# Editing an antibody Fv against a PqqD family protein

Our target was a bacterial HPr-rel-A system PqqD family protein.

Target sequence: MDNNQSKQGQSVALPKADVLMRLALSDSGFVFDPVTGNSFTVNGSGLAILRRLQQQGSDLAGTVASLCEEFDVEAMAAERDVIEFANLLRNAFK

Starting Fv, with its heavy chain (HC) and light chain (LC) each numbered sequentially: VH: QVQLQESGPGLVKPSQTLSLTCSFSGFSLSTSGMGVGWIRQPSGKGLEWLAYIQSFDLKSYNPSLKSRLTISKDTSKNQVSLKITSVTAADTAVYFCARLYDNYFDYWGQGTLVTVSS VL: DIQMTQSTSSLSASVGDRVTITCRASQRIDNYLAWYQQKPGKAVKLLIYYASSLQSGVPSRFSGSGSGTDYTLTISSLQQEDFATYFCQQALNTPLTFGQGTKLEIK

Predicted complex (target, then binder):
Amino acid sequence: MDNNQSKQGQSVALPKADVLMRLALSDSGFVFDPVTGNSFTVNGSGLAILRRLQQQGSDLAGTVASLCEEFDVEAMAAERDVIEFANLLRNAFK
Amino acid sequence: QVQLQESGPGLVKPSQTLSLTCSFSGFSLSTSGMGVGWIRQPSGKGLEWLAYIQSFDLKSYNPSLKSRLTISKDTSKNQVSLKITSVTAADTAVYFCARLYDNYFDYWGQGTLVTVSS
Amino acid sequence: DIQMTQSTSSLSASVGDRVTITCRASQRIDNYLAWYQQKPGKAVKLLIYYASSLQSGVPSRFSGSGSGTDYTLTISSLQQEDFATYFCQQALNTPLTFGQGTKLEIK
Repeated sequence: MDNNQSKQGQSVALPKADVLMRLALSDSGFVFDPVTGNSFTVNGSGLAILRRLQQQGSDLAGTVASLCEEFDVEAMAAERDVIEFANLLRNAFK
Repeated sequence: QVQLQESGPGLVKPSQTLSLTCSFSGFSLSTSGMGVGWIRQPSGKGLEWLAYIQSFDLKSYNPSLKSRLTISKDTSKNQVSLKITSVTAADTAVYFCARLYDNYFDYWGQGTLVTVSS
Repeated sequence: DIQMTQSTSSLSASVGDRVTITCRASQRIDNYLAWYQQKPGKAVKLLIYYASSLQSGVPSRFSGSGSGTDYTLTISSLQQEDFATYFCQQALNTPLTFGQGTKLEIK
């Protein structure tokens, strides 16, 4: 039985703004962290979220608003995507 | 029930490209915070992580294999593929795919043996 | 890269014994550590995540402990089905890395 209790009942903290601001991003979705030397790639949706997180100082409400304004998406769906993407970033930047 | 199964060629000649497919059920890569990774084990040796892929096509590769690795997904088929270019005898191993969650591998396939030989 | 070391490559024990397997990281990993069990002919099984959290379906005789760089897996009363190879894995940063394994054998 799959029981991944590590995420149940926990809030997801967004990455710190200074960690986000140091990342080098390309239009192709390549992401490089010069502090750790780690790199990864993301698709267009991930890149859009990451850029808005940078622009909004890692503020959830501001990031969701910015995505909704530019991409004509519903706020609840955008919020879910931002939270999920932030969670993936925690695996990259601990 | 979460299940994963590897498929591969069994035998590959040196310098060729090794292609592997992971077919899975009981979860989706699209929205769950889940990923799939590849791990290999040469005979009588330890485990070596190769790559993983998550939602948003977030991909990470083991730098020890440099640019020889390519991971991709087909979300509609519940499949993840791994290619390893320019194989040598050092790439002979059992190859596992496993579900990734918070950088832990909570469900594994049974593995598939790939032998690199002339 | 974070290296994971299991200093004991094999260990002999009897059914009923308390067994401890150790794992050391080359730097602090802040409890981002997993333990896995591998038996011949079977899929690898996650036992412990986040150093001490027991995976669902794993018997309570398995426990994990440790902090910083030093971690242990304990089997409180060894059963016949527990003879296997045990690996630790750090989950802090990529590349994700495993210990070399500790093979637990019948004495």

Every structure and binding outcome here was predicted by computation, and none was measured.

## HC D106S

We began in CDR-H3 with HC D106S, which was predicted to be neutral. HC Asp106 had sat near the like charge of target Asp2, while serine made no lasting contact. That repulsion apparently cost little.

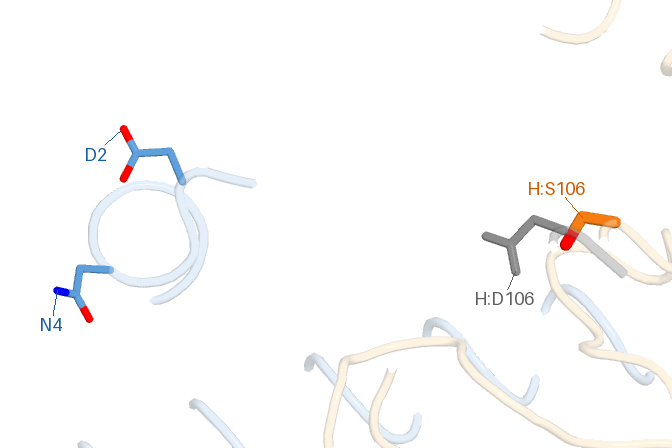
HC D106S beside target Asp2 and Asn4, with the old side chain gray, the new one orange and target residues blue. Only one of the repeated predictions is pictured each time, with dashes for its possible hydrogen bonds; only those that persist from model to model count as bonds in the text.

## HC L100V/D102E

Predicted affinity stayed about level with HC L100V/D102E, also in CDR-H3. Neither leucine nor valine at HC 100 engaged the target. HC Asp102 had grazed the surface, and the longer glutamate rested against target Asn91, to no evident advantage.

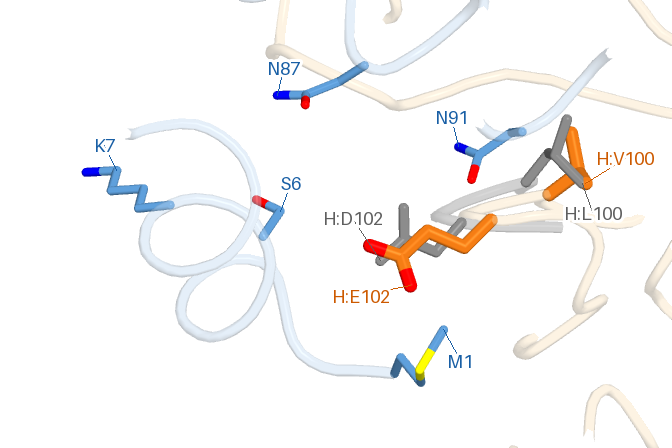
HC L100V/D102E with target Ser6, Lys7 and Asn91.

## HC Q54L/S60H

In CDR-H2, HC Q54L/S60H was predicted to leave binding much as it was. HC Leu54 lay against target Leu88, as glutamine had. HC His60 reached further than serine, hydrogen bonding to the backbone of target Ser39 and touching Phe40. So added contacts did not guarantee a gain.

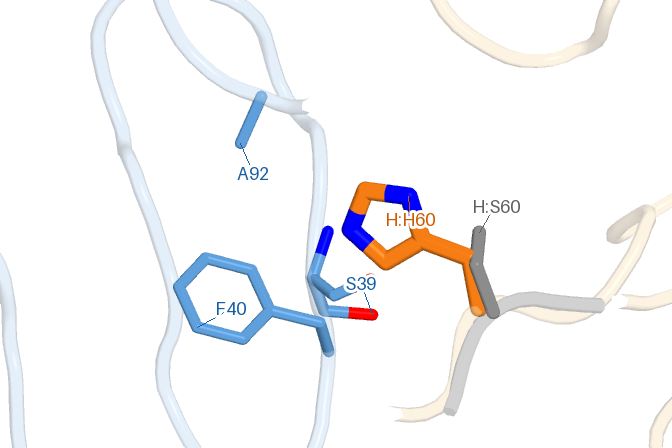
HC S60H with target Ser39, Phe40 and Ala92.

## HC Q54D/Y104N

The HC Q54D/Y104N variant was a far poorer predicted binder and could not be placed reliably on the target. In the parent sequence, HC Gln54 met target Leu88, a nonpolar neighbor that may tolerate a charge badly. HC Tyr104 had no steady target contact but might have supported CDR-H3. Either edit could have been responsible.

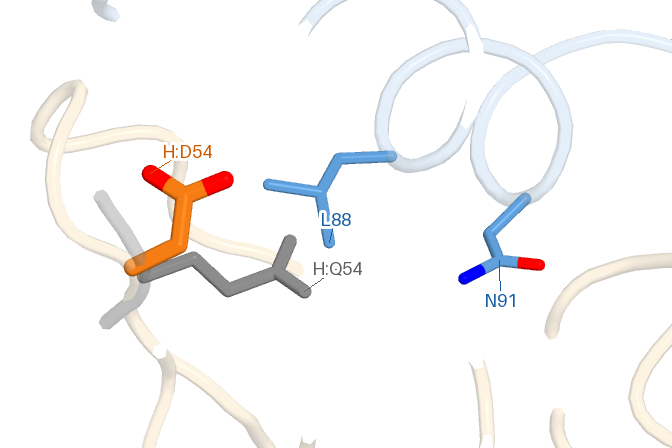
HC Q54D with target Leu88 and Asn91.

## HC T31H/F56T

HC T31H/F56T was predicted to weaken binding severely, leaving no trustworthy pose. HC Thr31, in CDR-H1, had only brushed target Glu84. HC Phe56, however, had nestled among the target's helical residues, including Gly46, Ile49, Phe85 and Leu88, while bonding backbone to backbone with Asn43. Threonine was probably too small to replace that ring, although the edit was not tested alone.

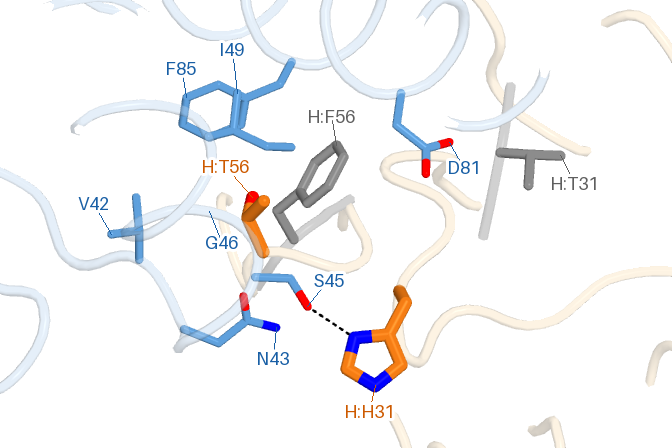
HC T31H/F56T with target Asn43, Gly46, Ile49, Asp81 and Phe85.

## HC R99D

The CDR-H3 charge reversal HC R99D was predicted to be neutral. The salt bridge from HC Arg99 to target Asp2 disappeared, but HC Asp102 gained hydrogen bonds to target Asn91 and Lys94, plus a salt bridge with the latter. These may have compensated.

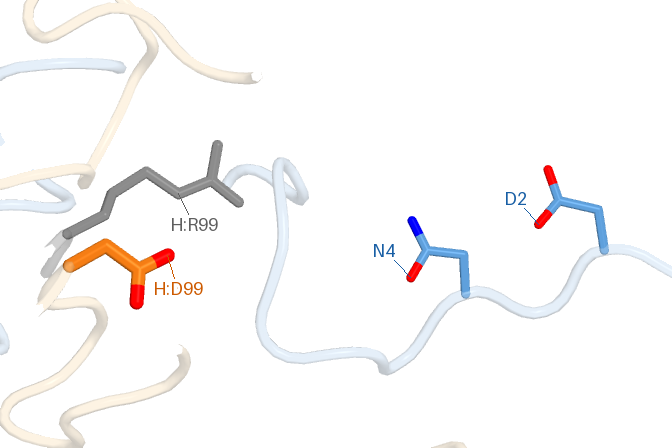
HC R99D with target Asp2 and Asn4.

## HC F56G/D102Y

With HC F56G/D102Y, predicted affinity was much lower and the pose uncertain. HC Asp102 had made only glancing contacts, whereas glycine removed the whole side chain of HC Phe56. The new tyrosine may have contributed, but losing the ring was the likelier cause, given the earlier threonine variant.

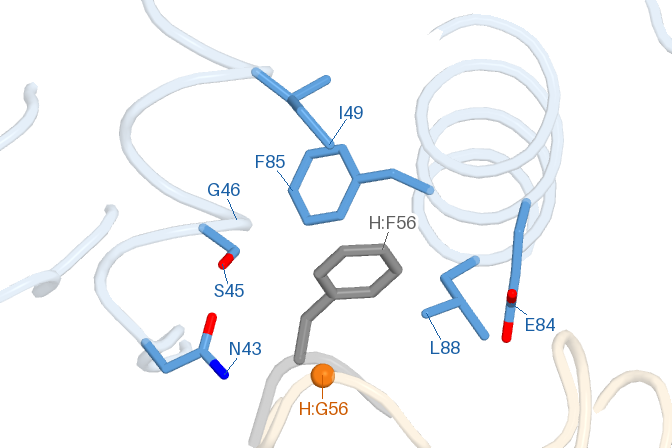
HC F56G laid onto the parent sequence's pose, with target Gly46, Ile49, Phe85 and Leu88.

## HC D57G/K59T

HC D57G/K59T, in CDR-H2, was predicted to diminish binding. HC Asp57 had leaned on target Asn43, which glycine scarcely reached, while HC Thr59 kept the backbone hydrogen bond to target Thr41. Lost packing or a floppier loop could explain the result, without ruling out the threonine.

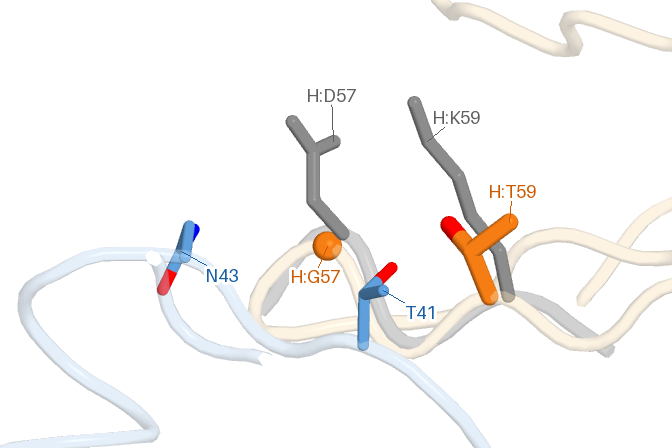
HC D57G/K59T with target Thr41 and Asn43.

## HC S30N/K59I

The HC S30N/K59I variant was a better predicted binder and became the parent sequence. Local contacts did not explain why: HC 30, in CDR-H1, still skimmed target Glu84, and HC 59 still paired its backbone with target Thr41.

Further away, HC Gln54 and HC Asp102 engaged target Asn91. Target Lys94 gained a salt bridge to HC Asp102 and lost its hydrogen bond to LC Ala91. We could not credit either edit individually.

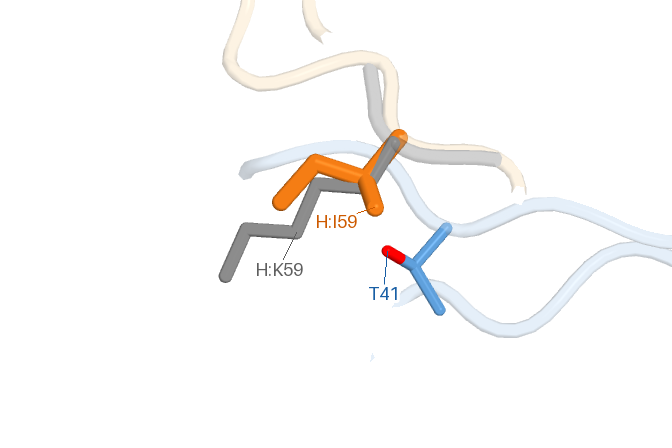
HC K59I with target Thr41.

## HC L58I

HC L58I was predicted to be deleterious. In CDR-H2, leucine had spanned target Phe40, Val42 and Leu88. Isoleucine met Phe85 and Leu88 instead, and contacts with target Asn87 and Asn91 fell away elsewhere. Since these side chains are the same size, shape probably mattered, with branching next to the backbone fitting less well.

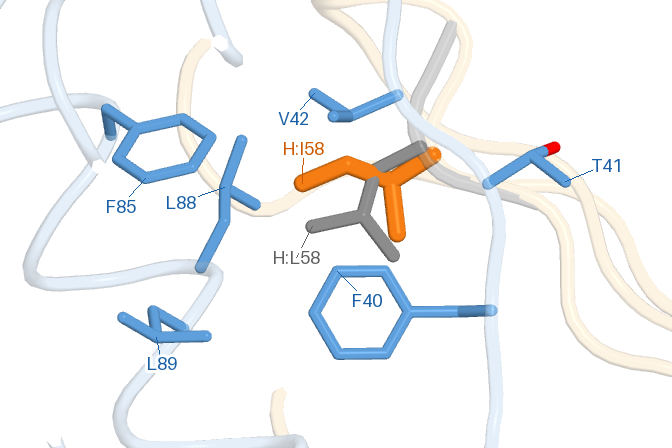
HC L58I with target Phe40, Val42, Phe85 and Leu88.

## HC I59L/R99L

Predicted affinity was far lower for HC I59L/R99L. HC Leu59 kept the backbone bond to target Thr41, but HC Leu99 could not replace arginine's salt bridge with target Asp2. The pose shifted, bringing HC Tyr104 onto target Lys7 and losing contacts with Asn87 and Asn91. Because HC R99D had been tolerated, the missing salt bridge alone seemed an insufficient explanation.

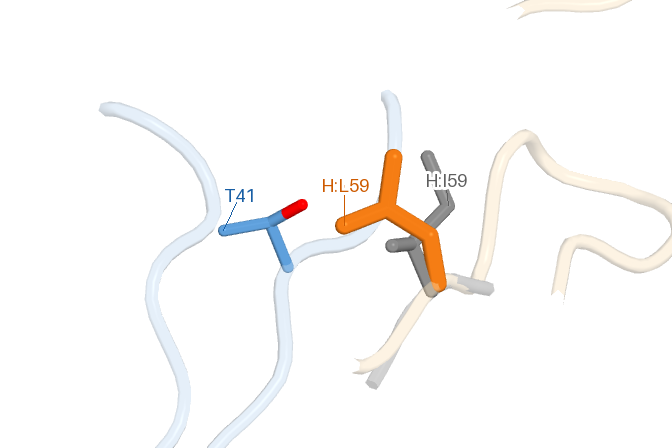
HC I59L with target Thr41.

## HC T31Y/Y101W

HC T31Y/Y101W was predicted to boost binding, and both edits were carried forward. Where threonine had hardly reached the target, HC Tyr31 lay along helical Arg80, Asp81 and Glu84, hydrogen bonding to Asp81. In CDR-H3, HC Trp101 traded tyrosine's contacts with target Gln5 and Gln8 for Lys7.

The pose moved too: HC Met34 met target Lys7 and HC Arg99 bonded to target Asn4, while contacts with Asn87 and Asn91 were lost. Broad rings can cover the aliphatic stems of charged residues, which may have helped at either position.

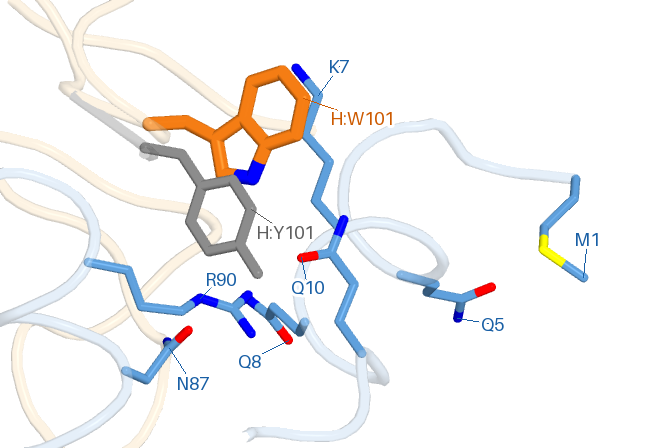
HC Y101W with target Gln5, Lys7 and Gln8.

## HC L58F

On its own, HC L58F was predicted to strengthen binding, and it joined the parent sequence. Phenylalanine kept leucine's contacts with target Phe40, Val42 and Leu88 and added Phe85 and Ala92. The larger, flat side chain seemed to fill this hydrophobic patch between strand and helix more completely.

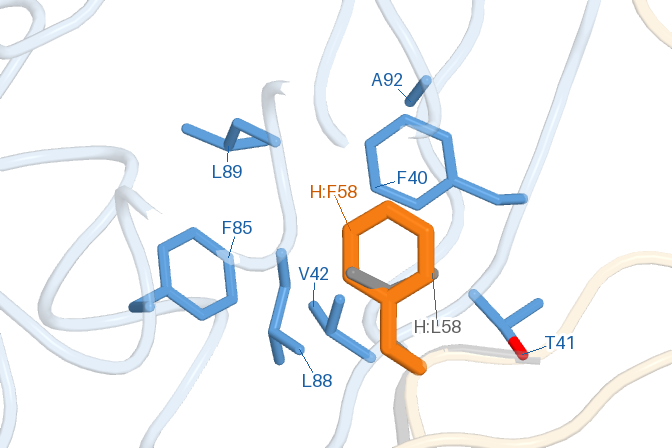
HC L58F with target Phe40, Val42, Phe85, Leu88 and Ala92.

## HC F58I/I59M

HC F58I/I59M gave a poorer predicted binder. HC Ile58 touched much the same patch, exchanging target Ala92 for Leu89, and HC Met59 preserved the backbone bond to target Thr41. Elsewhere, LC Asn93 gained contacts, but CDR-H3 lost its salt bridge to target Lys94 and a hydrogen bond to Asn91. The result again suggested that isoleucine fit HC 58 less well, though methionine may have shared the blame.

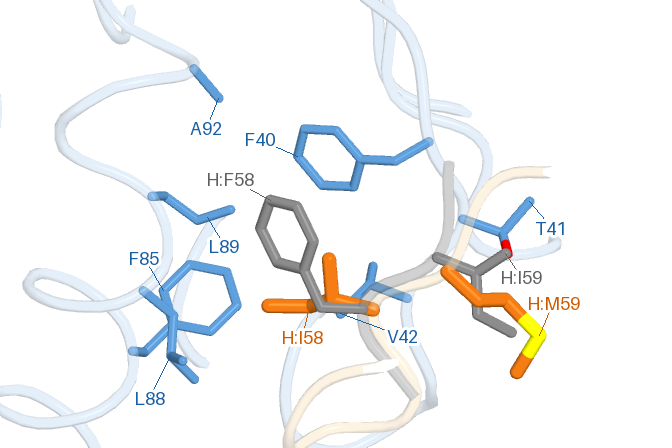
HC F58I/I59M with target Phe40, Thr41, Phe85, Leu89 and Ala92.

## LC N93G

In CDR-L3, LC N93G left predicted affinity essentially unchanged. Asparagine had only grazed target Thr36 and Asn38, so glycine gave up little directly. Some contacts elsewhere lapsed, while HC Lys66 gained a hydrogen bond to target Ser39. The edit was not kept.

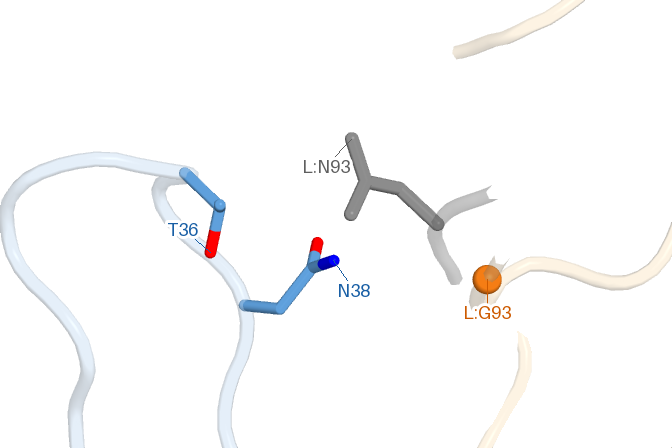
LC N93G with target Thr36 and Asn38.

## HC S30N/T31Y/L58F/K59I/Y101W

The best design overall carried HC S30N/T31Y/L58F/K59I/Y101W. It was a far better predicted binder than the starting Fv, with a confidently modelled interface.

Final sequence: VH: QVQLQESGPGLVKPSQTLSLTCSFSGFSLNYSGMGVGWIRQPSGKGLEWLAYIQSFDFISYNPSLKSRLTISKDTSKNQVSLKITSVTAADTAVYFCARLWDNYFDYWGQGTLVTVSS VL: DIQMTQSTSSLSASVGDRVTITCRASQRIDNYLAWYQQKPGKAVKLLIYYASSLQSGVPSRFSGSGSGTDYTLTISSLQQEDFATYFCQQALNTPLTFGQGTKLEIK

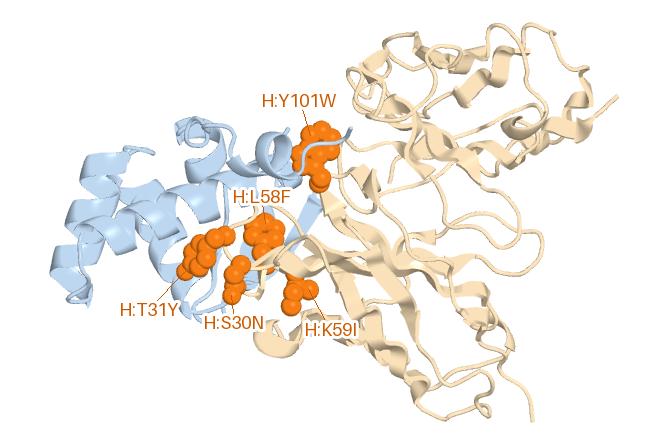
The final complex, with the target pale blue, the binder pale orange and the side chains changed from the start as orange spheres.

So what did this target want? Above all, the predictions favored phenylalanines at HC 56 and HC 58, set against the hydrophobic surface around target Phe85 and Leu88. Beside them, the backbones of HC 56 and HC 59 bonded to target Asn43 and Thr41. Polar contacts surrounded this core, notably HC Ser55 with target Glu84, and HC Asp102 and HC Asn103 with target Asn91 and Lys94.

The predictions also favored HC Asn30 with HC Ile59, and the aromatic HC Tyr31 with HC Trp101, though only as pairs. Of those rings, only the tryptophan, against target Lys7, remained among the final contacts. Charges at HC 99 and HC 106 were individually dispensable in the starting design.

What the predictions disfavored most directly was isoleucine at HC 58. Paired edits also argued against small residues at HC 56 and, more tentatively, aspartate at HC 54, glycine at HC 57 and replacing HC Ile59.